The site on this target, a BMC domain-containing protein from Chloroflexota, mixes greasy and charged chemistry. Its helical part sets hydrophobic side chains beside acidic ones, while the neighbouring strands offer aromatic rings, arginines and backbone groups able to hydrogen bond. A binder, here a nanobody, has to cover the nonpolar surface without stranding the polar groups. All structures and outcomes below are model predictions, not experimental results.

Target: MKGEQIMARTVGIIESRSLVDLMEATDRASKSADVRFVRYERIGEGRVATVMEGDIANLQIALEAARNGHHENGISTRLLTNVDPGLLGVFGLPGGKPWRW

Starting nanobody: QVQLQESGGGLVQAGGSLRLSCAASGSISSFEIAGWYRQAPGKLRELVAAIVNDGETYYADSVKGRFTISRDNAKNTVYLQMNSLKAEDTAVYYCNAWRERGRQFVPYWGQGTQVTVSS

This is the structural model for those sequences.
Amino acid sequence: MKGEQIMARTVGIIESRSLVDLMEATDRASKSADVRFVRYERIGEGRVATVMEGDIANLQIALEAARNGHHENGISTRLLTNVDPGLLGVFGLPGGKPWRW
Amino acid sequence: QVQLQESGGGLVQAGGSLRLSCAASGSISSFEIAGWYRQAPGKLRELVAAIVNDGETYYADSVKGRFTISRDNAKNTVYLQMNSLKAEDTAVYYCNAWRERGRQFVPYWGQGTQVTVSS
């Protein structure tokens, strides 16, 4: 038994077709609740995404804030609960690959 | 490696103007997006303005019509022209840029420059 506790992660995803709209939505989300920005990435089909982490309640507040801004290109969000530690490297979260970029 | 250096901050009277500069070591045209954030004491950092490499821009509602973001690829510099300054614009302003690497965007930050607007 190692001394480190592996806890399930909750991840918030904000998606848009516009980088500037994504940045605004992410800024609005980050100011609304105690959540942590992880990264931006391209997710295909001309879409870009923000990955955030935090507890479920804070992520729900943050993702609602992201959706409530005025955005010409639309904003969609997803909440992923109980993220498998093996998948954390795909999202760049602790427990996956190192931060090396 | 890319590094960002802000300049142009200082003390200015309300109603005045300042131009912030953010000089990049390396080609600024390789960034997908660049922008300015600001943080006043006791407040959260906020996005002020951003510019994408295709020319699309964003401005926070609090600065629309007063601030203009631009880039000069020949000088590897991003600018924020700040007009009609108000006391609430007092903050440390940070230049920020993102370079696309694979599917992810790699962030770069400057050290910040103080803007103080006196009444």

Residues are numbered sequentially along each chain, not by an antibody scheme. Substitutions are always in the nanobody, and target residues are marked as such.

## V52I/E56W

In CDR2, V52 and E56 both rest on target V20, and E56 hydrogen bonds to target S18. The mutant is predicted to be strongly affinity-lowering. It has no reliable pose. Added bulk may crowd target V20, though the two substitutions cannot be separated.

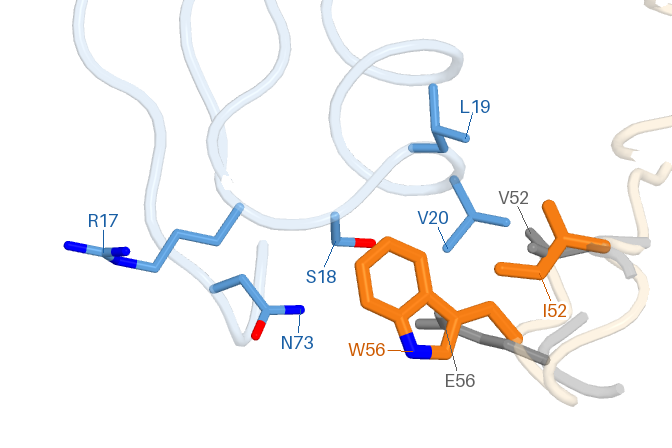
V52I/E56W overlaid on the earlier pose near target S18 and V20, with old side chains gray, new ones orange and target residues blue. The close-ups each come from a single predicted structure, whose polar contacts are dashed; the description keeps to bonds found in a majority of the models.

## Y58L/E100Y

Y58 in CDR2 lies against target V20 and E24, and E100 in CDR3 forms a salt bridge with target R42. Following these substitutions, the modelled complex is far less stable. No convincing arrangement emerges, perhaps because an aromatic contact and a charge pair go together.

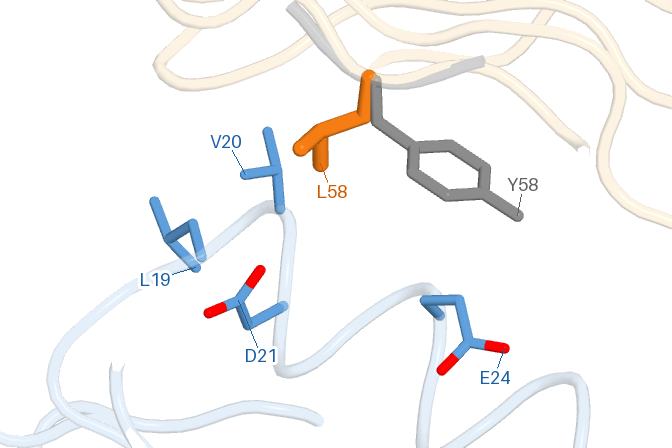
Y58L overlaid on the earlier pose near target V20 and E24.

## Q104G

Q104 in CDR3 contacts target R39 and W101. The prediction places this mutant far below the best design so far, still the starting sequence. Its placement is uncertain. Glycine removes the side chain and frees the backbone, which probably unsettles the loop along the target strand.

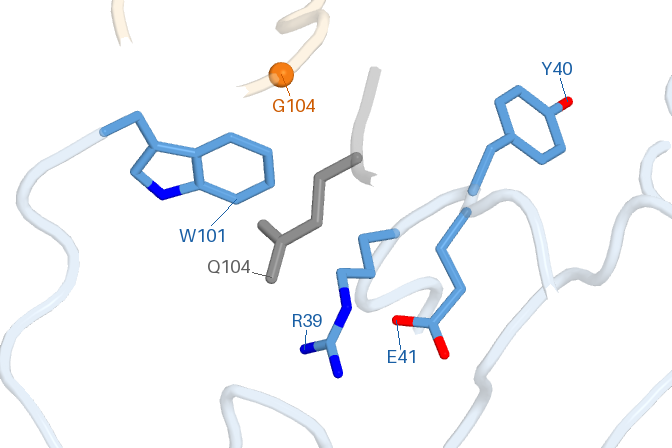
Q104G overlaid on the earlier pose near target R39 and W101.

## E32R/F105Y

E32 in CDR1 touches target L19 and pairs with target R42. F105 in CDR3 nestles among target L19, Y40, E41, R42 and V48, with a backbone hydrogen bond to target Y40. Grafting on both substitutions greatly loosens the predicted grip. No dependable pose remains. Arginine could repel target R42, and the added hydroxyl may fit poorly.

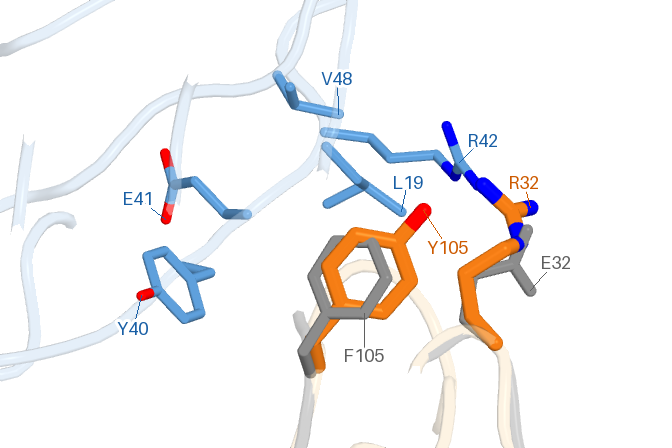
E32R/F105Y overlaid on the earlier pose near target L19, Y40 and R42.

## E56M/E100T

These glutamates supply the hydrogen bond to target S18 and a salt bridge to target R42, respectively. The mutant is computed to be strongly affinity-lowering. The model cannot place it with confidence. Neither replacement is charged, and either loss could be responsible.

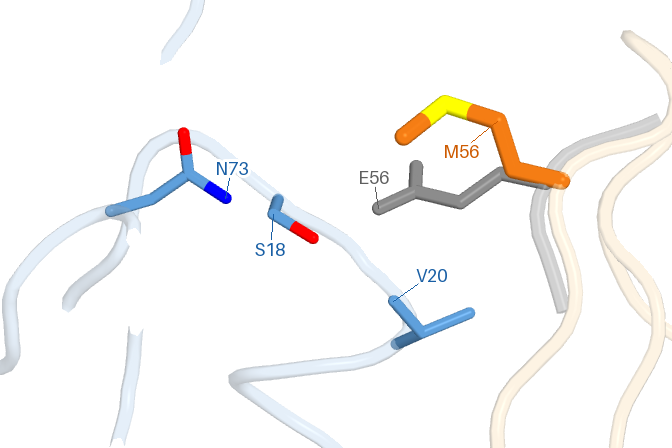
E56M overlaid on the earlier pose near target S18 and V20.

## I33R/F105R

I33 in CDR1 covers target L19, V20 and M23, while F105 sits between target L19 and the strands. With both replaced, the predicted complex is much less stable. There is no trustworthy pose, plausibly because two positive charges land on largely nonpolar surface near target R42.

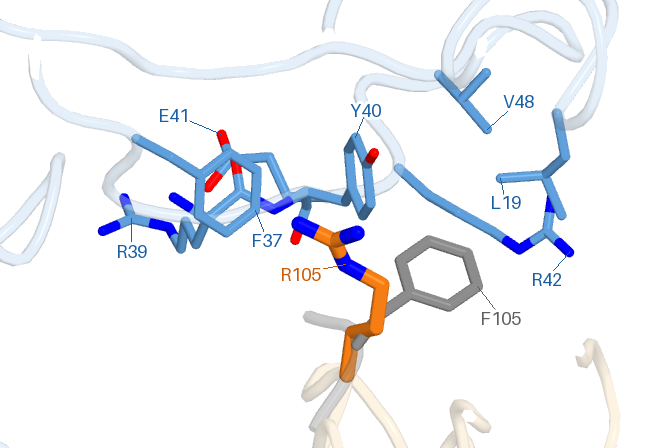
F105R overlaid on the earlier pose near target L19, Y40 and R42.

## F105Q

Here only the ring lodged among target L19, Y40 and V48 is replaced. The mutant ranks far below the best design so far in predicted binding. No clear pose is found. Glutamine could still make the backbone hydrogen bond, so the missing hydrophobic ring is the likely cause.

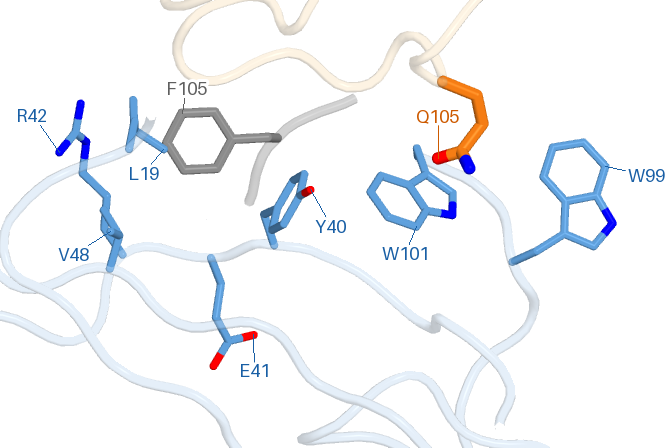
F105Q overlaid on the earlier pose near target L19, Y40 and V48.

## I33A

The branched side chain of I33 meets target L19, V20 and M23. Grafting in alanine greatly improves the predicted grip, and the substitution is carried forward. A33 keeps only target L19, which nanobody V52 now also reaches, while nanobody Y37 loses target M23. Isoleucine may have been too large to let the helix seat well.

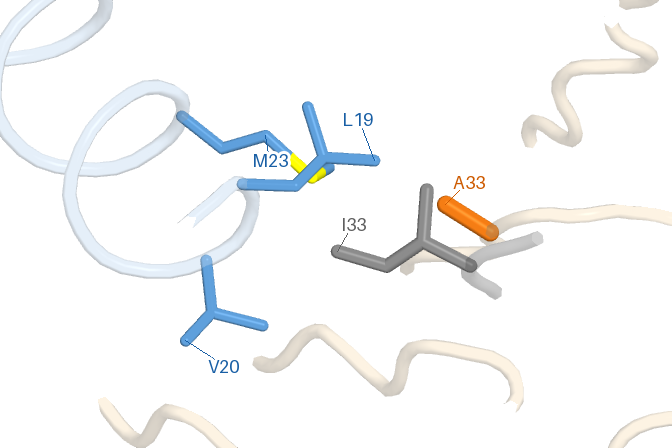
I33A beside target L19, V20 and M23.

## A50I

A50 in CDR2 touches target M23. The mutant is predicted to be about affinity-preserving and is not kept. I50 holds the same contact, but nanobody L44 loses target K31, L47 loses target M23, and E56 loses its hydrogen bond to target S18. The extra bulk seems to trade contacts without net benefit.

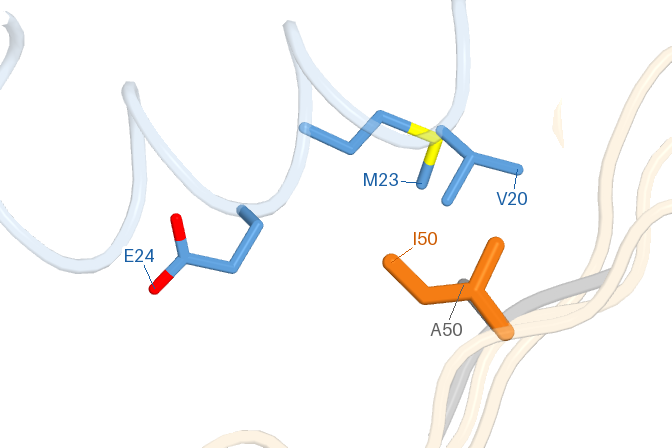
A50I beside target V20, M23 and E24.

## E32Q/E100N

Both glutamates form salt bridges with target R42. Following their change to amides, the computed complex is far less stable. It lacks a credible pose. Both positions stay polar, which suggests that negative charge near this arginine matters, without showing which acid matters more.

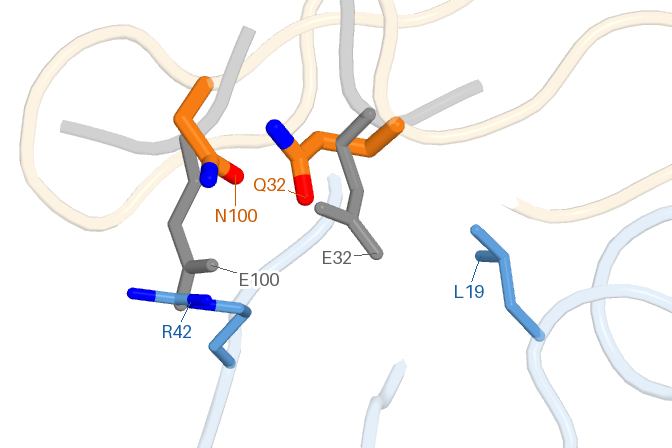
E32Q/E100N near target L19 and R42.

## I51F/F105L

I51 in CDR2 only grazes target V20, whereas F105 fills its niche between helix and strands. Modelling places the mutant below the best design so far. F51 makes no lasting contact. L105 keeps target L19, Y40 and the backbone bond but loses target E41, R42 and V48. Nanobody R103 gains target E41, and E100 packs less against target R42. Leucine probably underfills the niche.

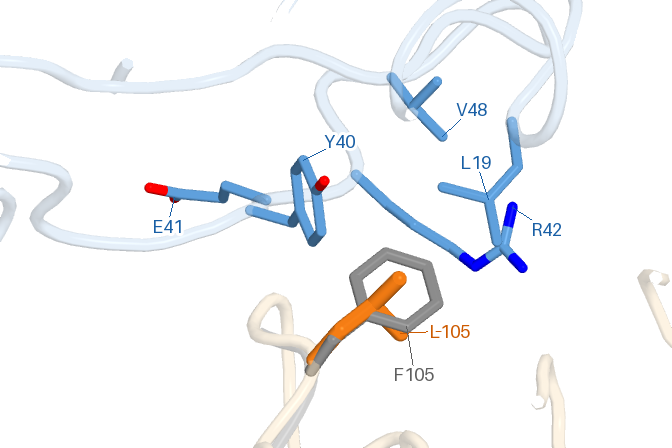
F105L among target L19, Y40, R42 and V48.

## E100Y/R103K

Both CDR3 residues engage target R42, E100 by charge and R103 backbone to backbone. Grafting on this pair sharply loosens the predicted grip. The pose becomes unreliable. Lysine retains both the charge and the backbone groups of R103, so the lost acid is the likelier culprit.

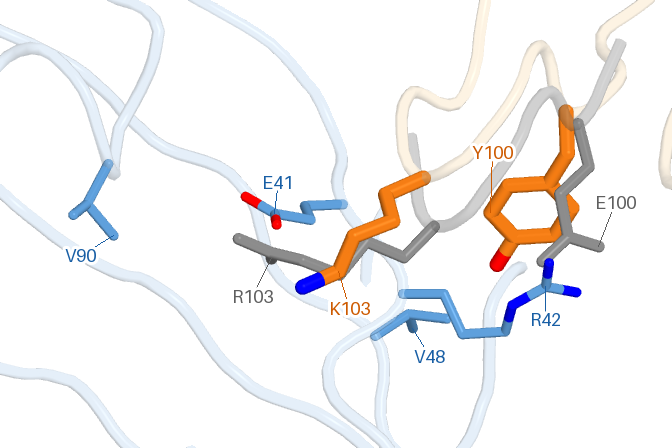
E100Y/R103K near target E41 and R42.

## V52S/Q104V

V52 now contacts target L19 and V20, and Q104 lies against target R39. The mutant is predicted to be affinity-enhancing, and both substitutions are kept. S52 only brushes target V20, V104 keeps target R39 and adds target F91, and nanobody W98 reaches target M23. Serine may ease crowding and valine may favor an extended backbone, but neither is tested alone.

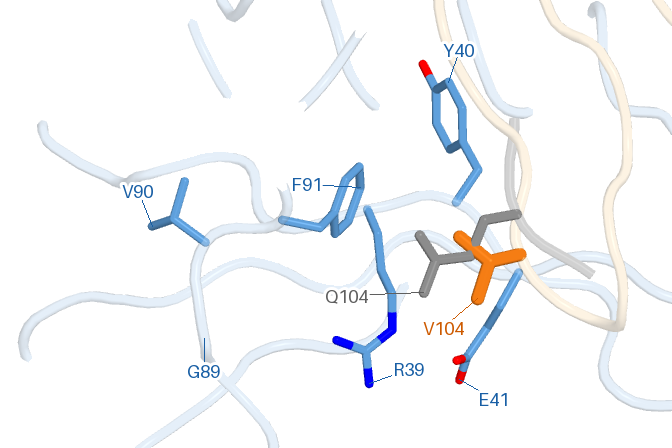
Q104V beside target R39 and F91.

## R103H/F105Y

R103 bonds to the backbone of target R42, and F105 to that of target Y40 while its ring fills the niche. After these substitutions, the modelled complex is less stable. Both new residues retain the old contacts, so contacts do not explain the drop. A hydroxyl in nonpolar surroundings is one possibility.

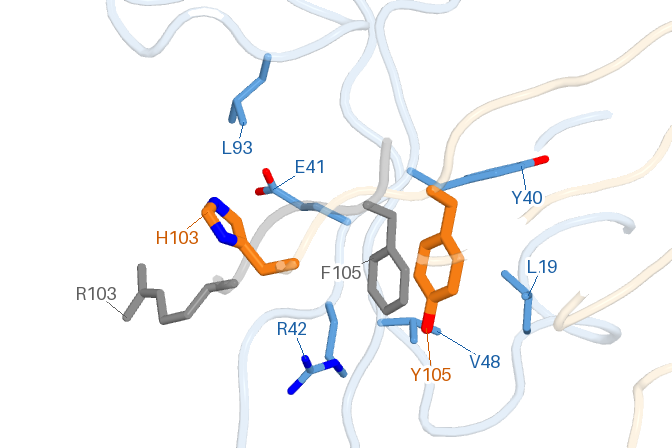
R103H/F105Y near target Y40, E41 and R42.

## T57E

T57 in CDR2 makes only glancing contact with target V20. The prediction puts the mutant about level with the best design so far, which stays in place. E57 has no steady partner and probably faces solvent. Elsewhere, nanobody R103 gains a hydrogen bond to the backbone of target R42 without evident benefit.

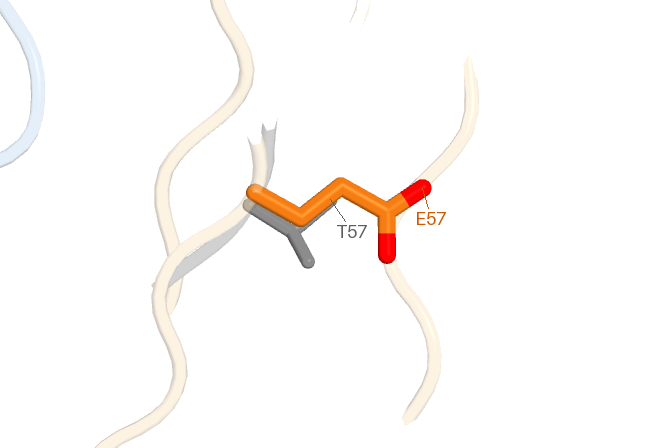
T57E, with no target residue close enough to be drawn.

## R103E/F105N

These positions pair with the target strand at R42 and Y40, and F105 also reaches target L19 and V48. Grafting on the pair loosens the predicted grip. Both backbone bonds disappear, E103 disengages, and N105 skims target F37, R39 and Y40. The pose shifts, with framework Y37 and R45 taking over target D27 from L47. These contacts apparently cannot replace the CDR3 anchor.

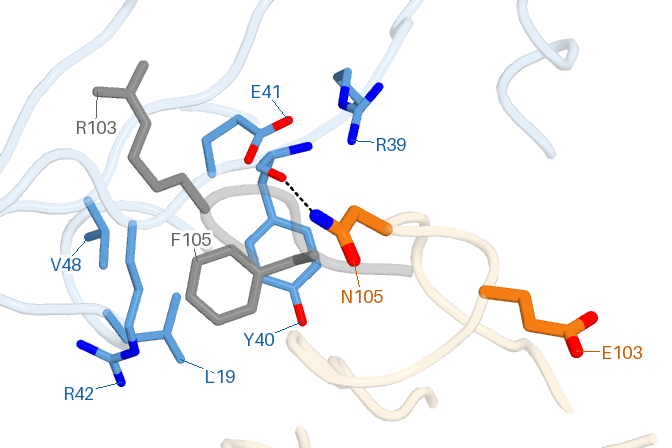
R103E/F105N near target R39, Y40 and R42.

## W98L/R101V

In CDR3, W98 contacts target M23, F37 and Y40, while R101 has no regular partner. The mutant is computed to be affinity-enhancing, and both substitutions are carried forward. L98 exchanges target F37 for L19, and V101 stays unengaged. Leucine may fit the hydrophobic patch better, although removing a positive charge from the loop could also help.

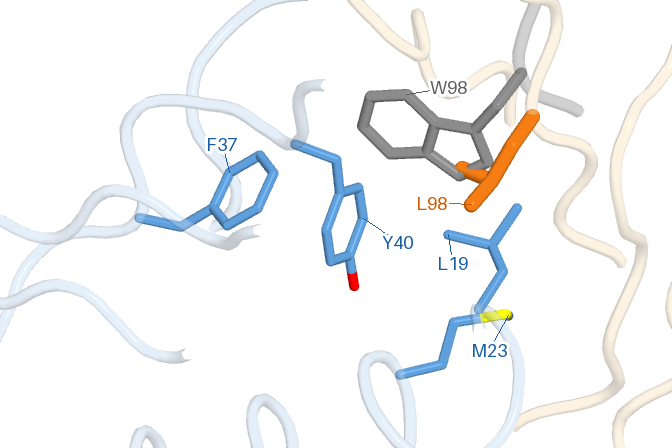
W98L among target L19, M23, F37 and Y40.

## E32D/P107Q

E32 by now only brushes target L19, and P107 in CDR3 scarcely meets target F37. Following these substitutions, the predicted complex is about equally stable, and neither is kept. D32 remains marginal, while Q107 settles against target F37 and Y40. That gain may be offset by losing proline's rigidity.

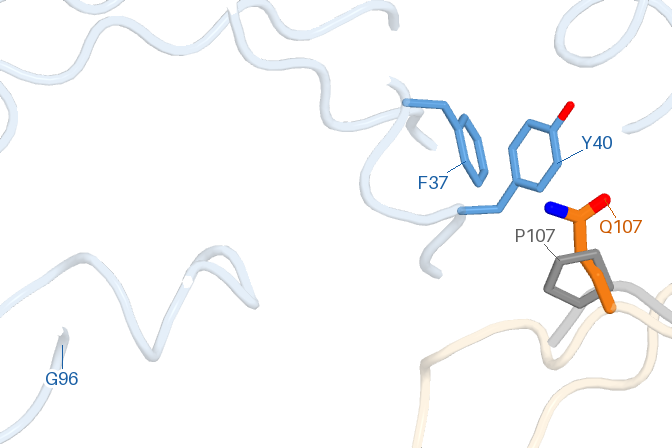
P107Q beside target F37 and Y40.

## What the target favors

The best design overall carries I33A/V52S/W98L/R101V/Q104V. It has a confidently modelled interface and is predicted to bind far better than the start.

Final nanobody: QVQLQESGGGLVQAGGSLRLSCAASGSISSFEAAGWYRQAPGKLRELVAAISNDGETYYADSVKGRFTISRDNAKNTVYLQMNSLKAEDTAVYYCNALREVGRVFVPYWGQGTQVTVSS

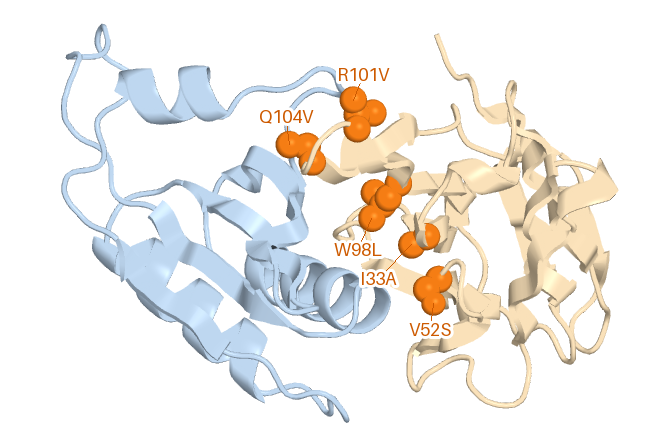
The final complex, with the target pale blue, the nanobody pale orange and side chains that differ from the start as orange spheres.

Along the target strand, the predictions favor phenylalanine at nanobody position 105, with backbone bonds from 105 and 103 to target Y40 and R42. They also favor glutamate at 100 facing target R42: every mutant lacking it loses a reliable pose, though each carries a second substitution. Position 104 appears to need a side chain against target R39, and valine serves.

Over target L19, V20 and M23, the predictions favor modest size, most clearly alanine at 33, with serine at 52 and leucine at 98 supported only in pairs. E56, Y58 and framework L47 hold the rest of the helical surface and are safest retained. The changes to avoid are glycine at 104, polar or smaller residues at 105, loss of negative charge near target R42, and large side chains at 33.